# An antibody Fv against a DUF2958 domain-containing protein

Target, a DUF2958 domain-containing protein from unclassified Nocardioides: MNADDLRGHDFYPSEDVLDTIPRLYATEDTSLWEKTVHLHYFVGACDWYIAELGEDRRIAFGYVNMGDPQNAEWGYIDLVELRQIVVDTRHGFSVVVERDLHWTPTVFGDVNDRRVR

Starting Fv, with heavy and light chains each numbered sequentially: VH: EVQLQESGPSLVKPSQTLSLTCSVTGDKIYINEWSWIRKFPGNKLEYMGYINIKGKTFYHPSLKSRISITRDTSKNQHYLQLSSVTTEDTATYYCANYFKFYWGEGTLVTVSA VL: DIVLTQSPATLSVTPGDSVSLSCRASQSISRDLHWYQQKSHESPRLLIKYATILQSGIPSRFSGSGSGTDFTLSINSVETEDFGMYFCQQLYSRPYTFGGGTKLEIK

Modelled complex:
């Protein structure tokens, strides 16, 4: 079974969108709270807010909440590994990490999501 | 889980170079920006500088002429060198990952004649 | 450099008291202010991140407030394990800086 088969949309956005995302460390002079989030990925109570993306499109820098806002932190994210996550539920179906298809670039401090708070 | 451990000599003579190693264990695919911080007698903390995954460094302006931070990615190690030390460089030295707020255990370095 | 001024320098209290520790930045640092506790012979321990967010594993008697230049760490009903040094740190602008610390000690 393959996470891409379950997802029903492309994990990565178009190349045009990817090309607009700052490279790793390109925003290092901008405070974390003021960085622009270009992509949002989620599954259940987990969220990944992407601010920078490496040239290889594998390693990203962003804010990660693994279901508990108190443990949420900025860090490096392996998007290839994220793409492959499949979570089997007790209800007989599987869920995968979804790309937030309605996301528009948003300053991190302006993200109105209870999970950041 | 990332773990950080400082190592190096605990005693250094004035005018010599203080050299410390930070050994990093844990998730190998998650190489962070690594910082060095020191705590002086009297509880004053000073952020010394960092090295990032691409080898780019930032040094505190007051240390810029004396500090070098380098890395060996094959060993998951980062290094601090502070040249021309004086007794005022006596401190507990920490390596840290500031994005995840992890700190090493710290190592006391005494500079005495 | 952004200067963080912590006050008071020392705070003597009896267990059970509630206390507030102040950190003031020399310019706005938005919410990029973080609070640490450091006990003797230990590494700093993160208590509060981004001014108000309690770190996992930290007791709920700790809370943080503020934004911009004025920040407060509050401890509701101090316990004996809470005595030690408290530092604020800004990650808004390089060089990153720490406050001078507040020592919380038993009266």

All structures and binding effects described here came from computational prediction, not laboratory measurement.

## Light p.Tyr50Ser/p.Arg94Lys

Light Tyr50 packed against target Leu32, Trp33 and Trp74, while light Arg94 bonded to target Glu28's backbone and formed a salt bridge with Asp29. By the model's reckoning, this candidate bound more weakly than the starting design, which remained the incumbent. No reliable pose emerged. Serine probably left a hydrophobic gap, and lysine offers fewer hydrogen bonds than arginine.

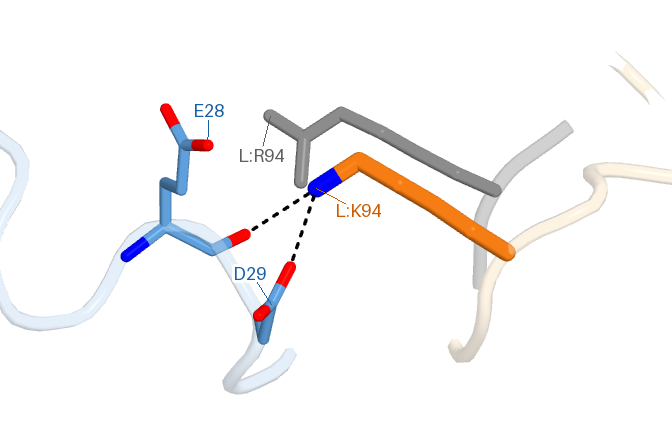
Light p.Arg94Lys near target Glu28 and Asp29, with the old side chain gray, the new orange and the target blue. The close-ups each come from a single predicted structure, whose polar contacts are dashed; only those that persist from model to model count as bonds in the text.

## Heavy p.Asn32Thr, light p.Leu54Phe

Heavy Asn32 rested on target Tyr76, and light Leu54 on target Gln70. These swaps left predicted binding about level, and the incumbent stayed. Threonine only grazed Tyr76, while phenylalanine still met Gln70, apparently gaining little from its ring.

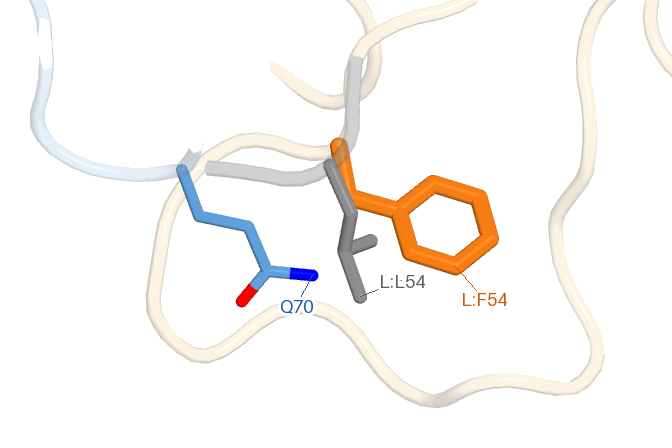
Light p.Leu54Phe beside target Gln70.

## Heavy p.Ile31Tyr, light p.Lys49Pro

Heavy Ile31 brushed target Tyr76; light Lys49, a framework residue, hydrogen-bonded to the target backbone at Gln70 and Ala72. Against the incumbent, this candidate was probably the weaker binder and was dropped. Its placement was uncertain. Proline cannot donate those bonds and may have distorted the framework.

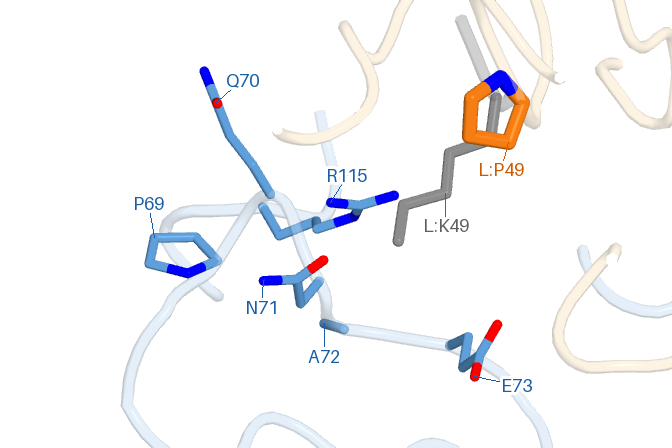
Light p.Lys49Pro near target Gln70 and Ala72.

## Heavy p.Tyr30Glu, light p.Tyr92Arg

Heavy Tyr30 skimmed target Tyr76; light Tyr92 lay against target Ser31 and Glu34, hydrogen-bonding to the latter. Predicted affinity increased, making this candidate the incumbent. Glu30 made no lasting contact, and Arg92 packed on Ser31. Heavy Glu33 gained hydrogen bonds to target Tyr25 and Tyr76, although heavy Lys56 and light Arg94 lost bonds to target Glu28. The new bonds, or arginine's charge near an acidic loop, may explain the gain.

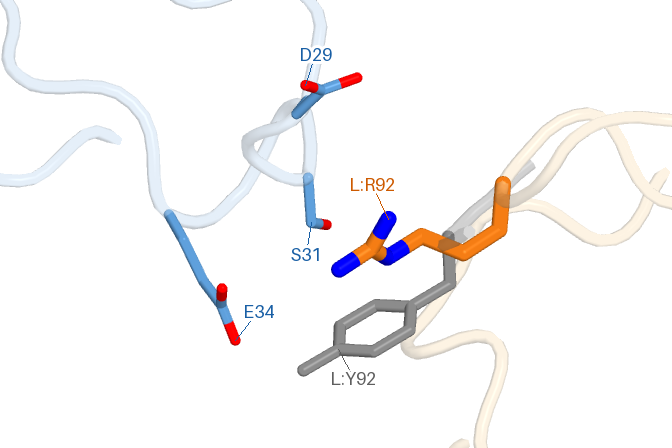
Light p.Tyr92Arg near target Asp29, Ser31 and Glu34.

## Light p.Ser30Ile/p.Ser56Glu

Light Ser30 grazed target Ser31 and Trp33; light Ser56 touched target Gln70 and hydrogen-bonded to Asn71. The affinity forecast fell sharply, so the incumbent stood. Ile30 packed on target Trp33 and Glu34. Glu56 made a backbone bond to Gln70 but lacked serine's bond to Asn71, perhaps a costlier loss than extra packing could repay.

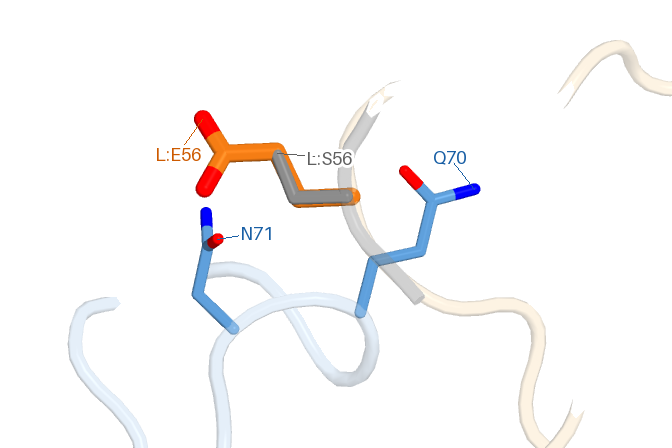
Light p.Ser56Glu beside target Gln70 and Asn71.

## Heavy p.Lys100Asn, light p.Arg31Ile

Heavy Lys100 lay against target Glu73, and light Arg31 against target Trp33. The model judged this candidate far weaker than the incumbent, which was retained. No dependable pose was found. Both swaps removed positive charge, which plausibly suited the carboxylate and the aromatic ring.

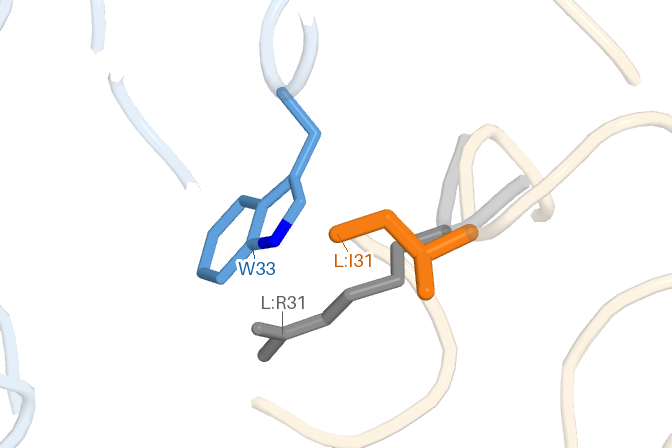
Light p.Arg31Ile near target Trp33.

## Light p.Lys49Arg/p.Ser56Thr

Light Lys49 bonded to the target backbone at Gln70 and Ala72, and light Ser56 to target Asn71. Although conservative, these swaps greatly worsened predicted binding and were discarded. The complex was not confidently placed; the target's short helix here may leave little room for bulkier groups.

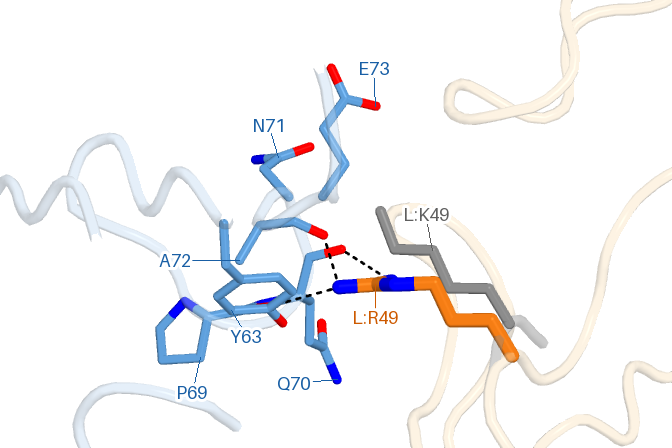
Light p.Lys49Arg near target Gln70, Asn71 and Ala72.

## Heavy p.Lys54Tyr/p.Phe99Trp

Heavy Lys54 packed on target Tyr25, and heavy Phe99 on target Phe61, Trp74 and Tyr76. This candidate was predicted to be much the stronger binder and replaced the incumbent. Tyr54 covered target Leu24 as well as Tyr25, while Trp99 added target Leu32 and Gly75. Both larger aromatics probably buried more hydrophobic surface, though their shares could not be separated.

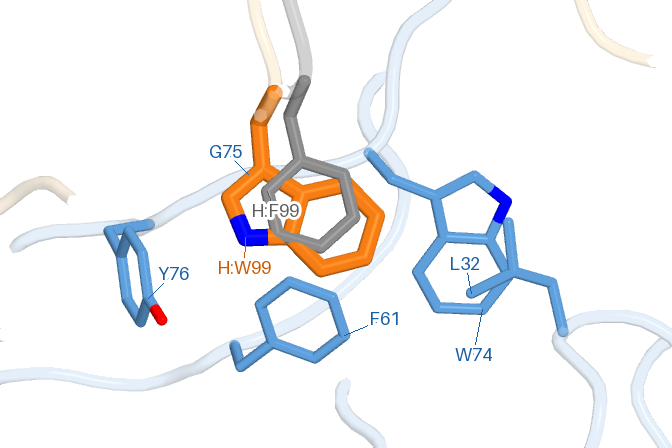
Heavy p.Phe99Trp among target Leu32, Phe61, Trp74, Gly75 and Tyr76.

## Heavy p.Ile53Asn, light p.Arg31Lys

Heavy Ile53 packed on target Tyr25 and Tyr76, its backbone bonding to Tyr25; light Arg31 rested on target Trp33. Expected affinity decreased, and the incumbent held. Asn53 added hydrogen bonds to both tyrosines, and Lys31 still met Trp33, so the contacts did not explain the decline. Burying a polar amide or losing arginine's flat stacking group may have contributed.

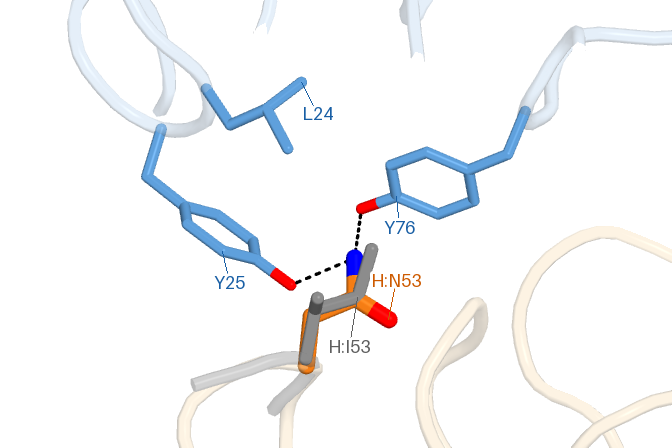
Heavy p.Ile53Asn near target Leu24, Tyr25 and Tyr76.

## Heavy p.Ile53Gln/p.Tyr54Lys, light p.Ser30Gly/p.Arg94Tyr

Heavy Ile53 and Tyr54 together covered target Leu24, Tyr25 and Tyr76. Light Ser30 brushed target Ser31, and light Arg94 now paired with target Glu28. Computed affinity dropped steeply, leaving the incumbent in place. No trustworthy pose resulted, possibly because hydrophobic packing and a salt bridge were sacrificed together.

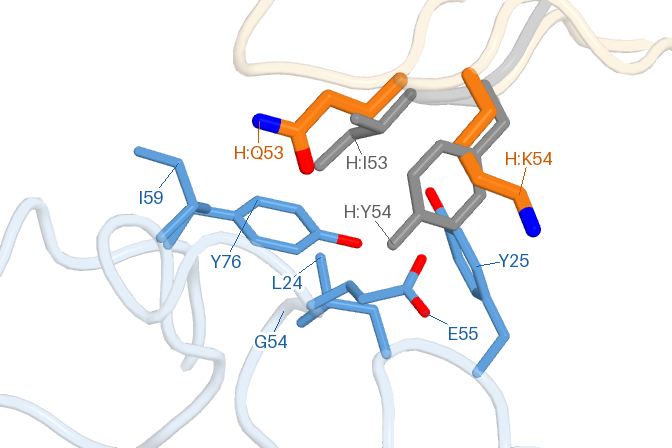
Heavy p.Ile53Gln/p.Tyr54Lys, overlaid on the incumbent's pose, near target Leu24, Tyr25 and Tyr76.

## Heavy p.Ile31Val/p.Tyr98Met, light p.Leu33Phe/p.Gln55His

Heavy Ile31 packed on target Ile59, and light Gln55 grazed target Gln70; heavy Tyr98 and light Leu33 had no persistent target contacts. The model rated this candidate stronger, and it became the incumbent. The swapped positions' contacts were unchanged, but heavy Lys100 gained a salt bridge to target Glu73, light Asp32 met target Leu32, and light Tyr50 bonded to target Trp74's backbone. Heavy Trp99 left target Gly75. The benefit was probably indirect, through repositioned loops.

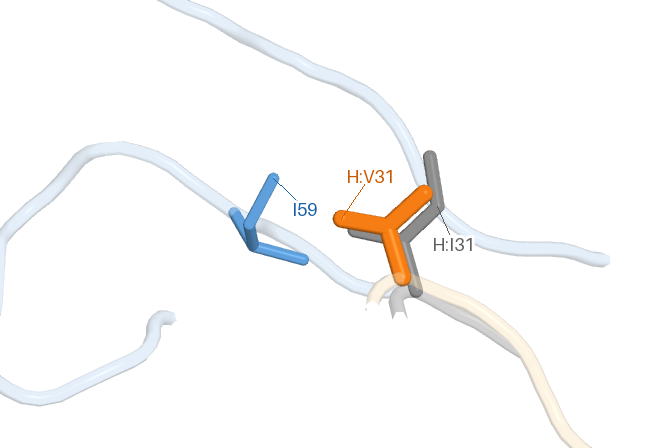
Heavy p.Ile31Val beside target Ile59.

## Heavy p.Glu33Leu, light p.Arg31Gly/p.Leu54Met/p.Ser56Val

Heavy Glu33 hydrogen-bonded to target Tyr25 and Tyr76. Light Arg31 packed on target Trp33, light Leu54 skimmed target Gln70, and light Ser56 bonded to target Gln70 and Asn71. These swaps severely worsened modelled binding and were not kept. Leu33 and Val56 lost the side-chain hydrogen bonds, Gly31 scarcely reached Trp33, and Met54 changed little. New bonds elsewhere apparently could not compensate.

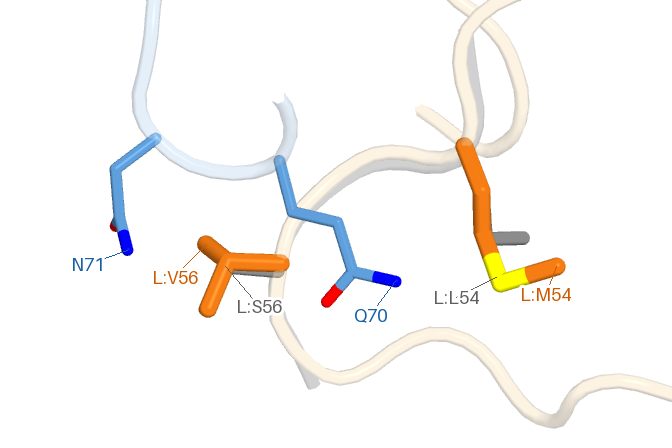
Light p.Leu54Met/p.Ser56Val near target Gln70 and Asn71.

## Light p.Leu54Ile/p.Arg92Leu

Light Leu54 brushed target Gln70; light Arg92 now bonded to the target backbone at Glu28 and Asp29 and packed on Asp29 and Ser31. This candidate was predicted to be far weaker than the incumbent and was set aside. Ile54 still brushed Gln70, but Leu92 kept only Ser31, and heavy Lys100 lost its salt bridge. Leucine's inability to bond to the loop was a likely cause.

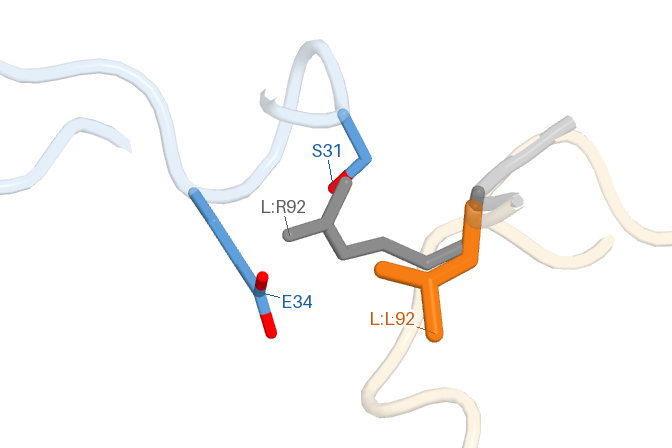
Light p.Arg92Leu near target Ser31 and Glu34, with the incumbent overlaid on the new pose.

## Light p.Asp32Asn/p.Arg94His

Light Asp32 touched target Leu32, and light Arg94 formed a salt bridge with target Glu28. Expected affinity fell greatly, and the incumbent remained. The pose was unresolved. Histidine, shorter and mostly neutral, probably could not sustain the bridge, though Asn32 may also have mattered.

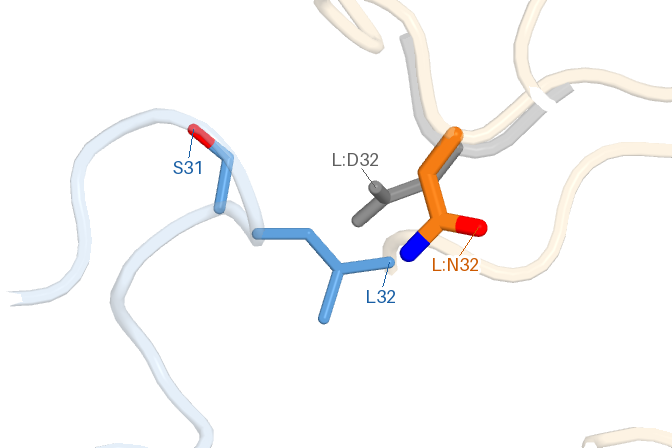
Light p.Asp32Asn, overlaid on the incumbent's pose, near target Ser31 and Leu32.

## Light p.Arg31Tyr/p.Arg92Gln

Light Arg31 lay on target Trp33, while light Arg92 held the target backbone at Glu28 and Asp29. The affinity prediction went far down, and the incumbent stayed. The pose shifted: Tyr31 only grazed target Trp33, Gly109 and Arg117, Gln92 merely brushed target Glu34, and heavy Trp99 left target Tyr76. The arginines may have helped orient the Fv.

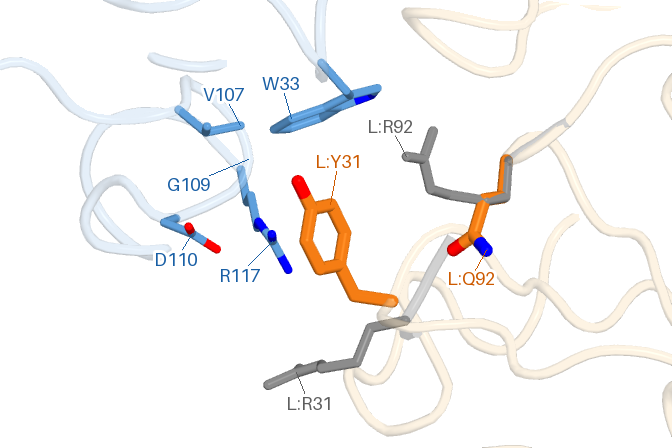
Light p.Arg31Tyr/p.Arg92Gln near target Trp33, Gly109 and Arg117, with the incumbent overlaid on the new pose.

## What the target favored

The best design carried heavy p.Tyr30Glu/p.Ile31Val/p.Lys54Tyr/p.Tyr98Met/p.Phe99Trp and light p.Leu33Phe/p.Gln55His/p.Tyr92Arg. It was predicted to bind far better than the start, through a confidently modelled interface.

Final Fv: VH: EVQLQESGPSLVKPSQTLSLTCSVTGDKIEVNEWSWIRKFPGNKLEYMGYINIYGKTFYHPSLKSRISITRDTSKNQHYLQLSSVTTEDTATYYCANMWKFYWGEGTLVTVSA VL: DIVLTQSPATLSVTPGDSVSLSCRASQSISRDFHWYQQKSHESPRLLIKYATILHSGIPSRFSGSGSGTDFTLSINSVETEDFGMYFCQQLRSRPYTFGGGTKLEIK

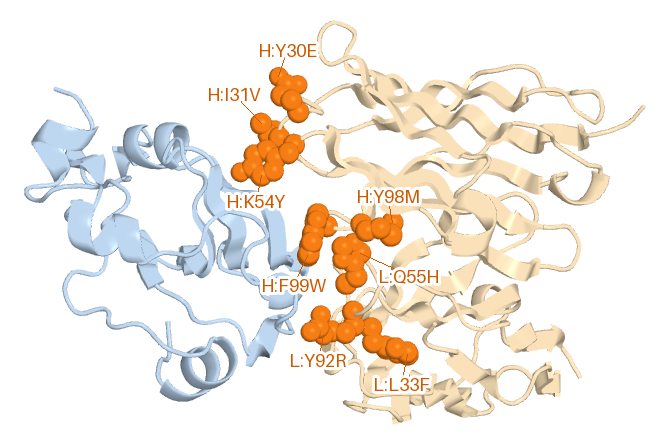
The final complex, with the target pale blue, the binder pale orange and changed side chains as orange spheres.

No swap was tested alone, so these preferences are inferences. The predictions favored large aromatics on the target's hydrophobic surface: heavy Trp99 against Leu32, Phe61, Trp74 and Tyr76, light Tyr50 against Leu32, Trp33 and Trp74, and heavy Tyr54 against Leu24 and Tyr25. Target Tyr25 and Tyr76 also suited nonpolar heavy Ile53 and a hydrogen-bond acceptor, heavy Glu33.

Around this core, they favored positive side chains: light Arg92 and Arg94 at the target's Glu28–Asp29 loop, light Arg31 on target Trp33, and heavy Lys100 at target Glu73. Target Gln70 to Ala72 suited light Lys49 and the small hydroxyl of light Ser56. The predictions argued against replacing those arginines or lysines, even conservatively, enlarging light Ser56, or trading established hydrogen bonds for nonpolar bulk.